The starting design is a 124-residue nanobody directed at a cation transporter from Clostridium, of which the target sequence may be just one domain.

Target: MNNEEKLELVLEGLNCAGCSAKIEDRVNKLEDVESASINFANKVLTIKFRNLNKKNIIMKDTRSIVNKLEPHVKVLERQKT

Starting nanobody: QVQLVESGGGLVQAGGSLRLSCAASRRDSSISSMAWFRQAPGKEREFVAKIKVFNGYTTYGDSVKGRFTISRDKGKNTVYLQMDSLKPEDTAVYYCAARTWYDPYYDDYDFKYWGQGTQVTVSS

Backbone model:
């Protein structure tokens, strides 16, 4: 299976480009993450991964990373209509 | 069915260097990371280093940080372990391993493919 999956997370309150780079680096080290990038202009962290069974652990670990590095930042899964 | 073949082991004096290679028999997009482990006689297998295939991020065991470097050829099926400042304590059989995205609920290790190992001996 070569399906690519994607999470988009809004990082409300992110205001430091250096902080976004640290978050990006730590999320890219997560075992089940293929790649991750933050668009600093719109504060969206995009995470690519392959295993749908790992979505919840990726989300949990990402929230933990953000909370430790930027305690004031809220992590919201981007909801679509 | 990916086969992993290690090479580059041998005998070296303390303070010396070796470079190990691990060649995969074919490209396999399900492989998420490749790693080196080692096992000395009478000891448990020890994690040495890992590289994530798609983003290139690396992780090292505490005992080898600053001395060993894992790398891979861009677009190739080969990973390397550069071992510098070798100590007698680094003497072990070194194994190449590969983890896949789709090995959920595997037993004690997330790594599906293993090489047969290459001996590294560091003399004092």
């Amino acid at each position: 299976m070569n399906n690519e999956e994607k999470l988009e997370l809004v990082l409300e309150g992110l205001n430091c480009a250096g902080c976004s780079a640290k978050i990006e680096d730590r999320v890219n080290k997560l075992e089940d993450v293929e790649s991750a990038s933050i668009n600093f202009a719109n504060k969206v962290l995009t995470i690519k991964f392959r295993n749908l069974n790992k979505k919840n652990i990726i989300m949990k670990d990402t929230r933990s990373i953000v909370n430790k590095l930027e305690p004031h930042v809220k992590v919201l899964e981007r909801q679509k209509t | 069915q990916v086969q992993l073949v290690e090479s580059g082991g041998g005998l070296v004096q303390a303070g010396g260097s070796l470079r190990l290679s691990c060649a995969a028999s074919r490209r396999d997009s399900s492989i998420s990371s490749m790693a080196w482990f080692r096992q000395a006689p009478g000891k448990e297998r020890e994690f040495v280093a890992k590289i994530k295939v798609f983003n290139g991020y690396t992780t090292y065991g505490d005992s080898v940080k600053g001395r060993f470097t894992i790398s891979r050829d861009k677009g190739k099926n080969t990973v390397y372990l550069q071992m510098d400042s070798l100590k007698p304590e680094d003497t072990a059989v070194y194994y190449c391993a590969a983890r896949t995205w789709y090995d959920p609920y595997y037993d004690d290790y997330d790594f599906k493919y293993w090489g047969q190992g290459t001996q590294v001996t560091v003399s004092s």

Residues are numbered sequentially along each chain, not by an antibody scheme. All structures and outcomes here are model predictions, untested at the bench.

The nanobody sits with CDR2 and CDR3 against a stretch of the target that runs from a helix, through an acidic loop, into a strand. In CDR2, Lys50 forms a salt bridge with target Glu31, and Lys52 hydrogen-bonds to the backbone of target Asn28, Leu30 and Val33. Binder Phe54 rests on target Glu34, binder Asn55 hydrogen-bonds to target Asn28, and binder Tyr57 lies along the helix. In CDR3, Arg99 pairs with target Glu31 and Asp32, Trp101 covers the end of the loop, and Tyr102 leans on target Arg50. Each round makes a mutation in the binder and compares it with the baseline, the best design so far.

Consider first K50N, which is predicted to weaken binding greatly. Binder Lys50 pairs with target Glu31, whereas with asparagine the model finds no convincing way to dock the nanobody. A shorter, neutral side chain cannot form that salt bridge, the likely cause.

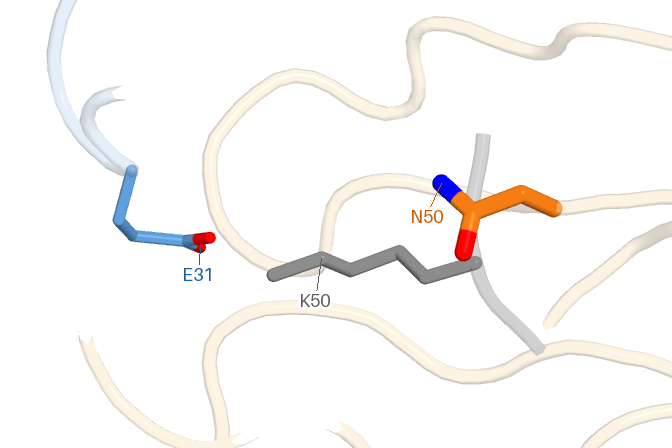
K50N beside target Glu31, with the old side chain gray, the new one orange and target residues blue, as in all the close-ups. These views use one predicted model apiece and draw its polar contacts as dashes; the text follows the consensus of the predictions, so the two can differ.

From what the model says, Y57H likely diminishes binding severely. Binder Tyr57 packs against Asp25, Asn28 and Lys29 of the target helix, and the histidine variant has no reliable placement. The smaller, more polar ring probably covers this surface poorly.

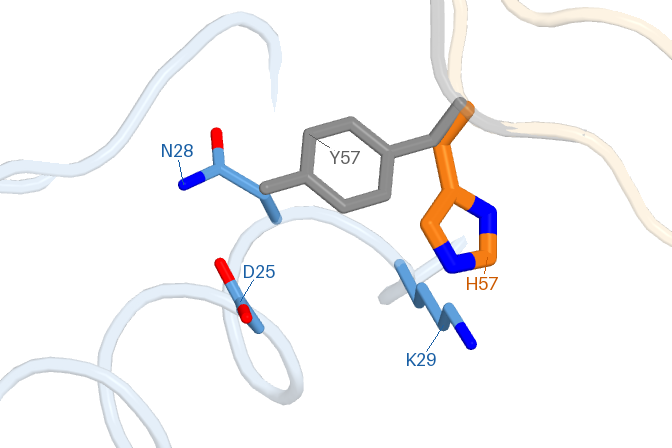
Y57H laid onto the baseline pose, with target Asp25, Asn28 and Lys29.

The next change to the binder is Y102Q, and predicted binding stays about the same. Tyrosine's packing on target Arg50 disappears, and glutamine finds no lasting partner. Elsewhere, binder Tyr105 gains packing on target Glu31 and a hydrogen bond to Asp32, binder Arg99 loses its salt bridge to Asp32, and binder Asp108 comes near the like-charged Glu31. Either the ring contributes little or these shifts offset its loss. The baseline keeps tyrosine.

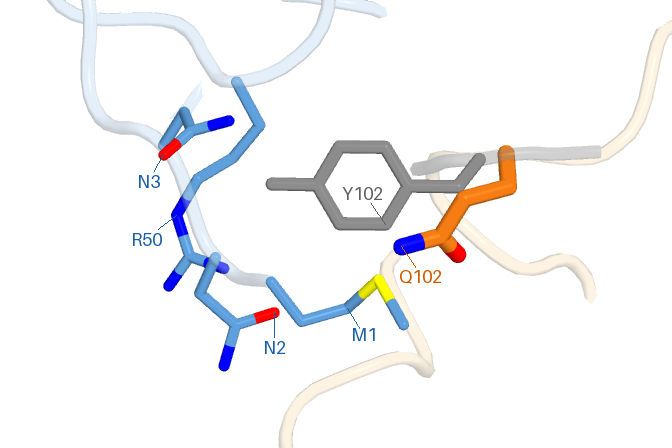
Y102Q with target Met1, Asn2, Asn3 and Arg50.

Take W101Y, which sharply worsens modelled binding. Binder Trp101 packs on target Asp32, Val33, Glu34 and Arg50, while its backbone hydrogen-bonds to target Asn51. With tyrosine, no dependable complex emerges. Being aromatic is apparently not enough, perhaps because a single ring cannot span the same patch.

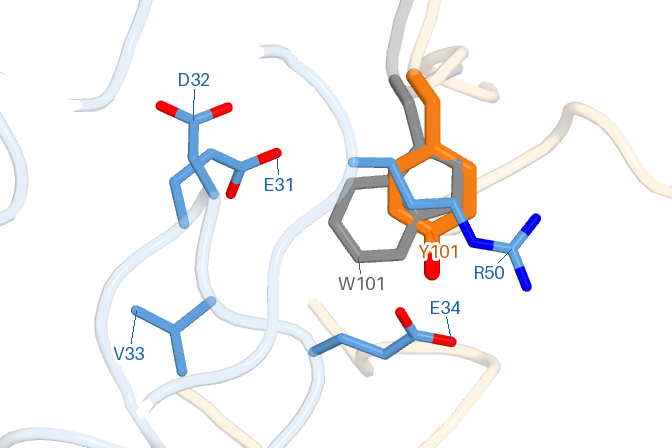
W101Y with target Glu31, Asp32, Val33, Glu34 and Arg50.

According to the model, W101Q likely cuts binding heavily. Glutamine can donate a hydrogen bond, as tryptophan can, but has no broad face to lay against the target's loop and Arg50. The docking becomes uncertain, which suggests that a donor cannot substitute for packing.

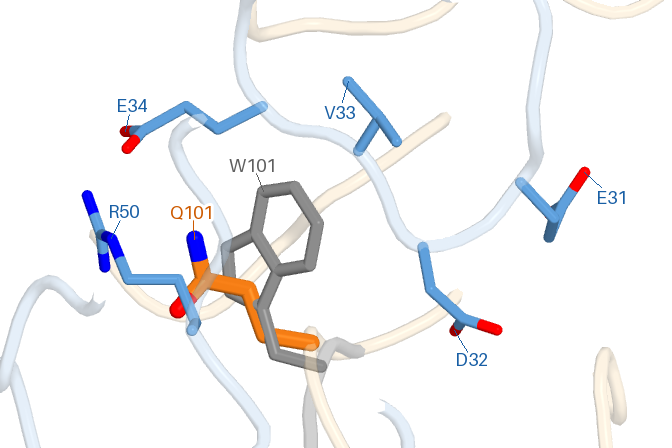
W101Q laid onto the baseline pose, with target Glu31 through Glu34 and Arg50.

The same position is then changed by W101H, and the computed outcome is a steep decline in binding. Histidine resembles the smaller ring of tryptophan, yet gives no trustworthy pose. The full double ring seems to matter, possibly also for holding the backbone toward target Asn51.

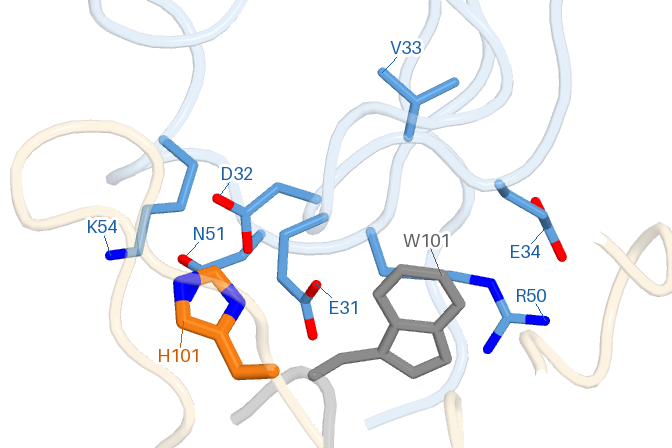
W101H laid onto the baseline pose, with target Glu31 through Glu34, Arg50, Asn51 and Lys54.

Now consider N55D, which is expected to make binding much worse. Binder Asn55 hydrogen-bonds to both the side chain and the backbone of target Asn28, and the aspartate variant fails to settle on the target. Aspartate has nearly the same shape but cannot donate hydrogen bonds from its side chain, and it brings negative charge toward target Glu34. Either could account for the loss.

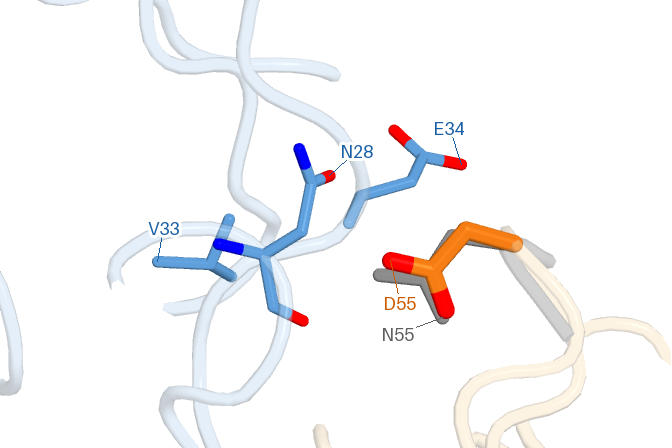
N55D laid onto the baseline pose, with target Asn28, Val33 and Glu34.

Going by the model, S29D likely enhances binding greatly. Binder Ser29, in CDR1, only grazes target Asn2 and Arg50, and aspartate just brushes Arg50. Attraction to the positive arginine is plausible, although no salt bridge appears. Binder Tyr105 also gains contacts with target Glu31 and Asp32 as binder Arg99 lets go of Asp32, but a similar shift brought no net benefit with Y102Q. The contacts therefore explain the gain only partly. S29D joins the baseline.

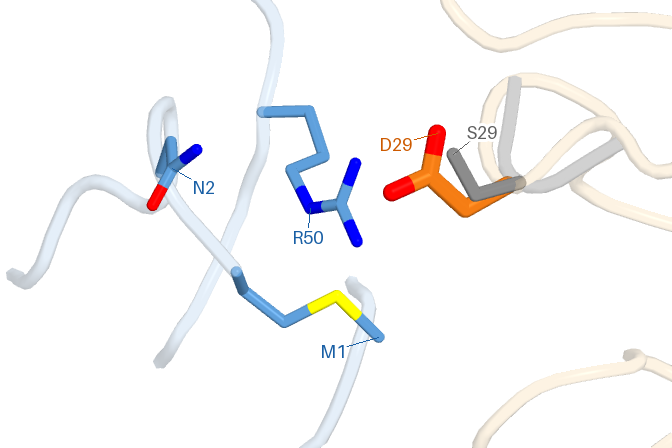
S29D with target Met1, Asn2 and Arg50.

On this background the binder receives Y102K, and the predicted result is a large drop in binding. Binder Tyr102 now packs on target Arg50 and Asn51, while lysine leaves the pose unresolved. Since neutral glutamine was tolerated, albeit on the earlier baseline, repulsion from Arg50 is a likelier cause than loss of the ring alone.

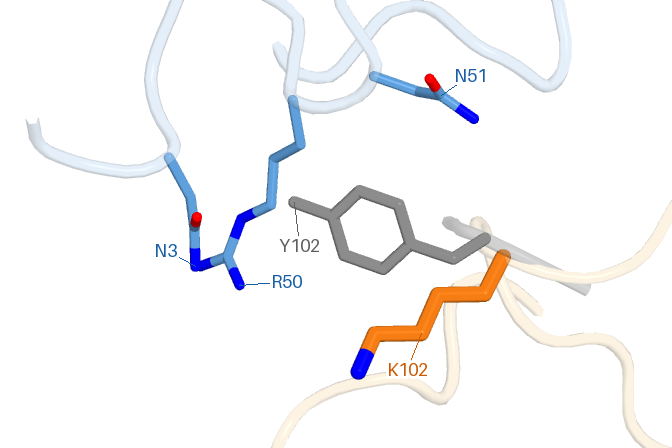
Y102K with target Asn3, Arg50 and Asn51.

Consider Y106K, which is predicted to impair binding badly. Binder Tyr106 has no persistent contact with the target, yet the lysine variant cannot be docked with confidence. The contacts do not explain this; the tyrosine may help CDR3 keep its shape.

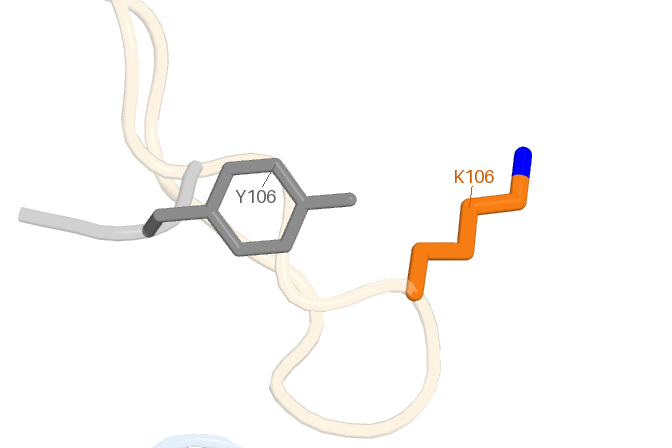
Y106K laid onto the baseline pose, with no target residue near enough to draw.

The model suggests that F54V diminishes binding drastically. In this baseline, binder Phe54 packs on target Glu34 and Arg50, and valine yields no credible complex. Though hydrophobic, valine is short and branched, and probably cannot offer those long side chains a flat surface to lie against.

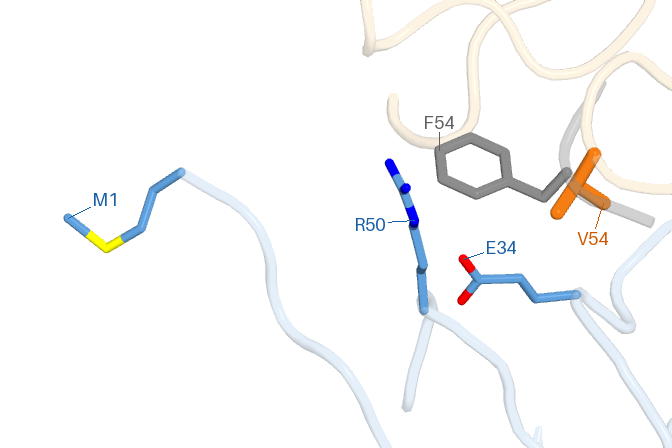
F54V with target Met1, Glu34 and Arg50.

The following round introduces W101D, and computed binding falls a long way. No reliable pose replaces the tryptophan's packing on the target's loop and Arg50. As with the other substitutions here, lost surface is the probable cause, and a negative charge beside target Asp32 and Glu34 may compound it.

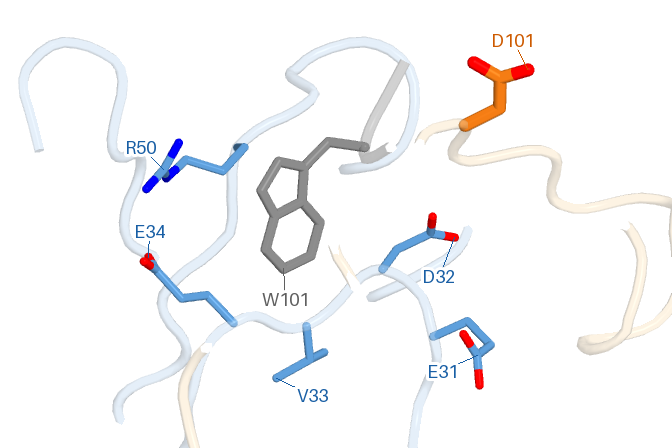
W101D laid onto the baseline pose, with target Glu31 through Glu34 and Arg50.

Turn to Y57V, which is expected to reduce binding severely. Without tyrosine against target Asp25, Asn28 and Lys29, the model cannot place the nanobody with any certainty. Together with the histidine result, this suggests that the helix calls for tyrosine's reach and breadth.

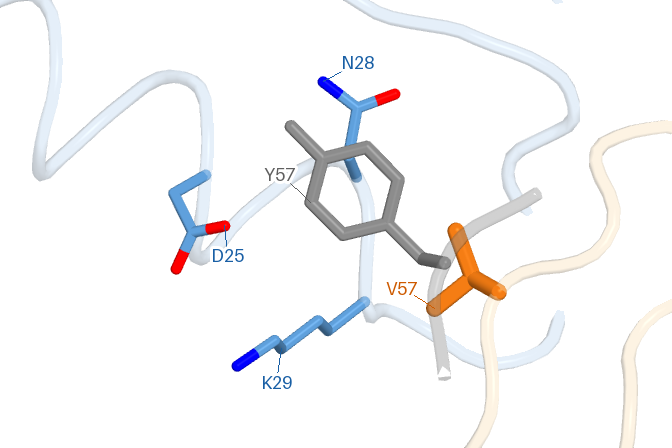
Y57V with target Asp25, Asn28 and Lys29.

From what the model says, F54N likely diminishes binding, plainly but less than valine does. Asparagine still packs on target Glu34 and adds a hydrogen bond to it, but loses phenylalanine's contact with target Arg50. The new bond may preserve the pose without repaying the lost ring. Phenylalanine stays.

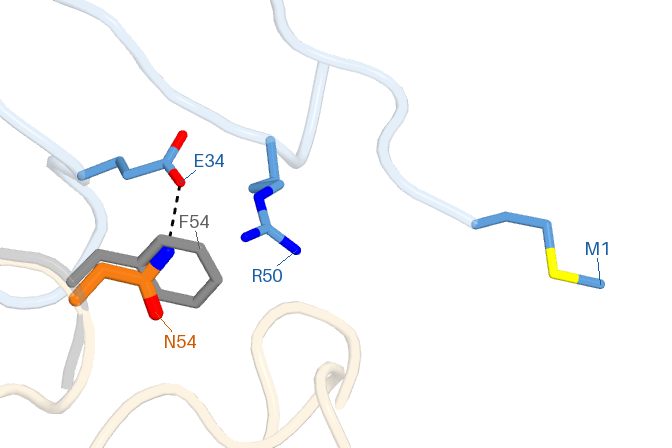
F54N with target Met1, Glu34 and Arg50.

Next door, the binder is changed by V53I, and the predicted outcome is a clear improvement in binding. Neither valine nor isoleucine holds a contact with the target, and the only shift is that binder Tyr105 stops packing on target Glu31. That offers no explanation, though the extra carbon might steady CDR2 between binder Lys52 and Phe54. V53I is carried forward alongside S29D.

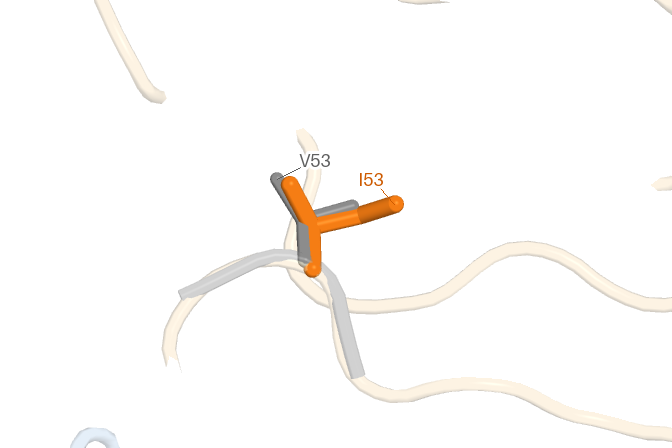
V53I, with no target residue close enough to show.

Consider Y106K again, now on the updated baseline, where it lowers modelled binding sharply. The tyrosine still has no regular partner on the target, and lysine again leaves the docking in doubt. The repeat fits an indirect role within the nanobody, without proving one.

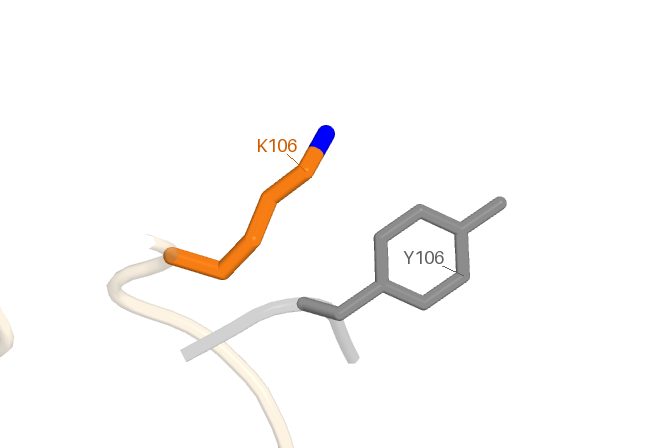
Y106K laid onto the updated baseline pose, with no target residue in drawing range.

By the model's account, S33T likely has little effect on binding. Binder Ser33, in CDR1, hydrogen-bonds to target Glu31 in this baseline, and threonine does the same. The shared hydroxyl seems to be what counts, with the added methyl making no evident difference. Serine is retained.

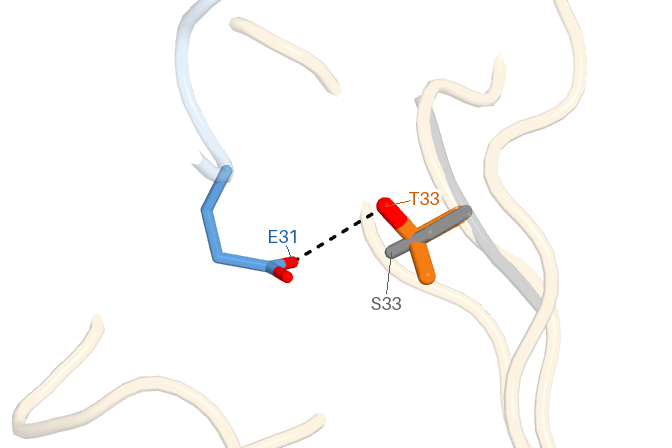
S33T with target Glu31.

The best design overall carries S29D/V53I. It is predicted to bind far better than the start, although the model is only moderately confident of its interface.

Final nanobody: QVQLVESGGGLVQAGGSLRLSCAASRRDDSISSMAWFRQAPGKEREFVAKIKIFNGYTTYGDSVKGRFTISRDKGKNTVYLQMDSLKPEDTAVYYCAARTWYDPYYDDYDFKYWGQGTQVTVSS

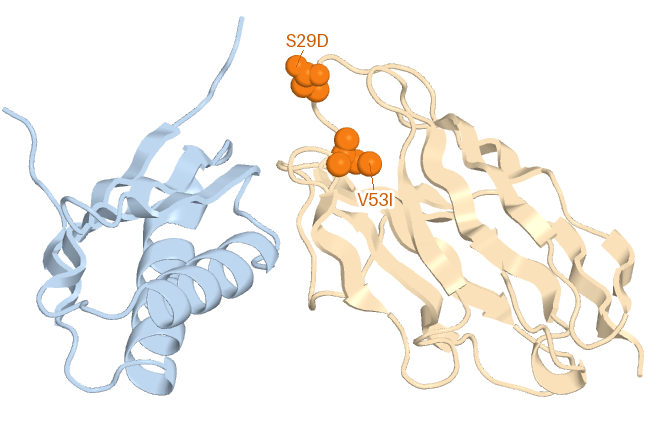
The final complex, with the target pale blue, the binder pale orange and the side chains of Asp29 and Ile53 as orange spheres.

For this target, the predictions favor positive charges and hydrogen-bond donors facing the acidic loop. Target Glu31 takes salt bridges from binder Lys50 and Arg99 and a hydrogen bond from serine or threonine at binder position 33. Binder Lys52 engages the target backbone, Asn55 holds target Asn28 and the backbone of Glu34, and Tyr105 reaches target Asp32. The roles of Lys52, Arg99 and Tyr105 rest on modelled contacts alone, since none was mutated.

Around this polar center, the predictions favor large aromatic side chains on the binder: Trp101 across the target's loop and Arg50, Phe54 on Glu34 and Arg50, and Tyr57 along the helix. They also favor aspartate at binder position 29, near target Arg50, and isoleucine at 53, though neither makes a firm contact. They argue against shrinking those aromatics, swapping binder Lys50 for a short neutral residue, putting negative charge at 55, or placing lysine at 102 or 106, even though position 106 has no steady hold on the target.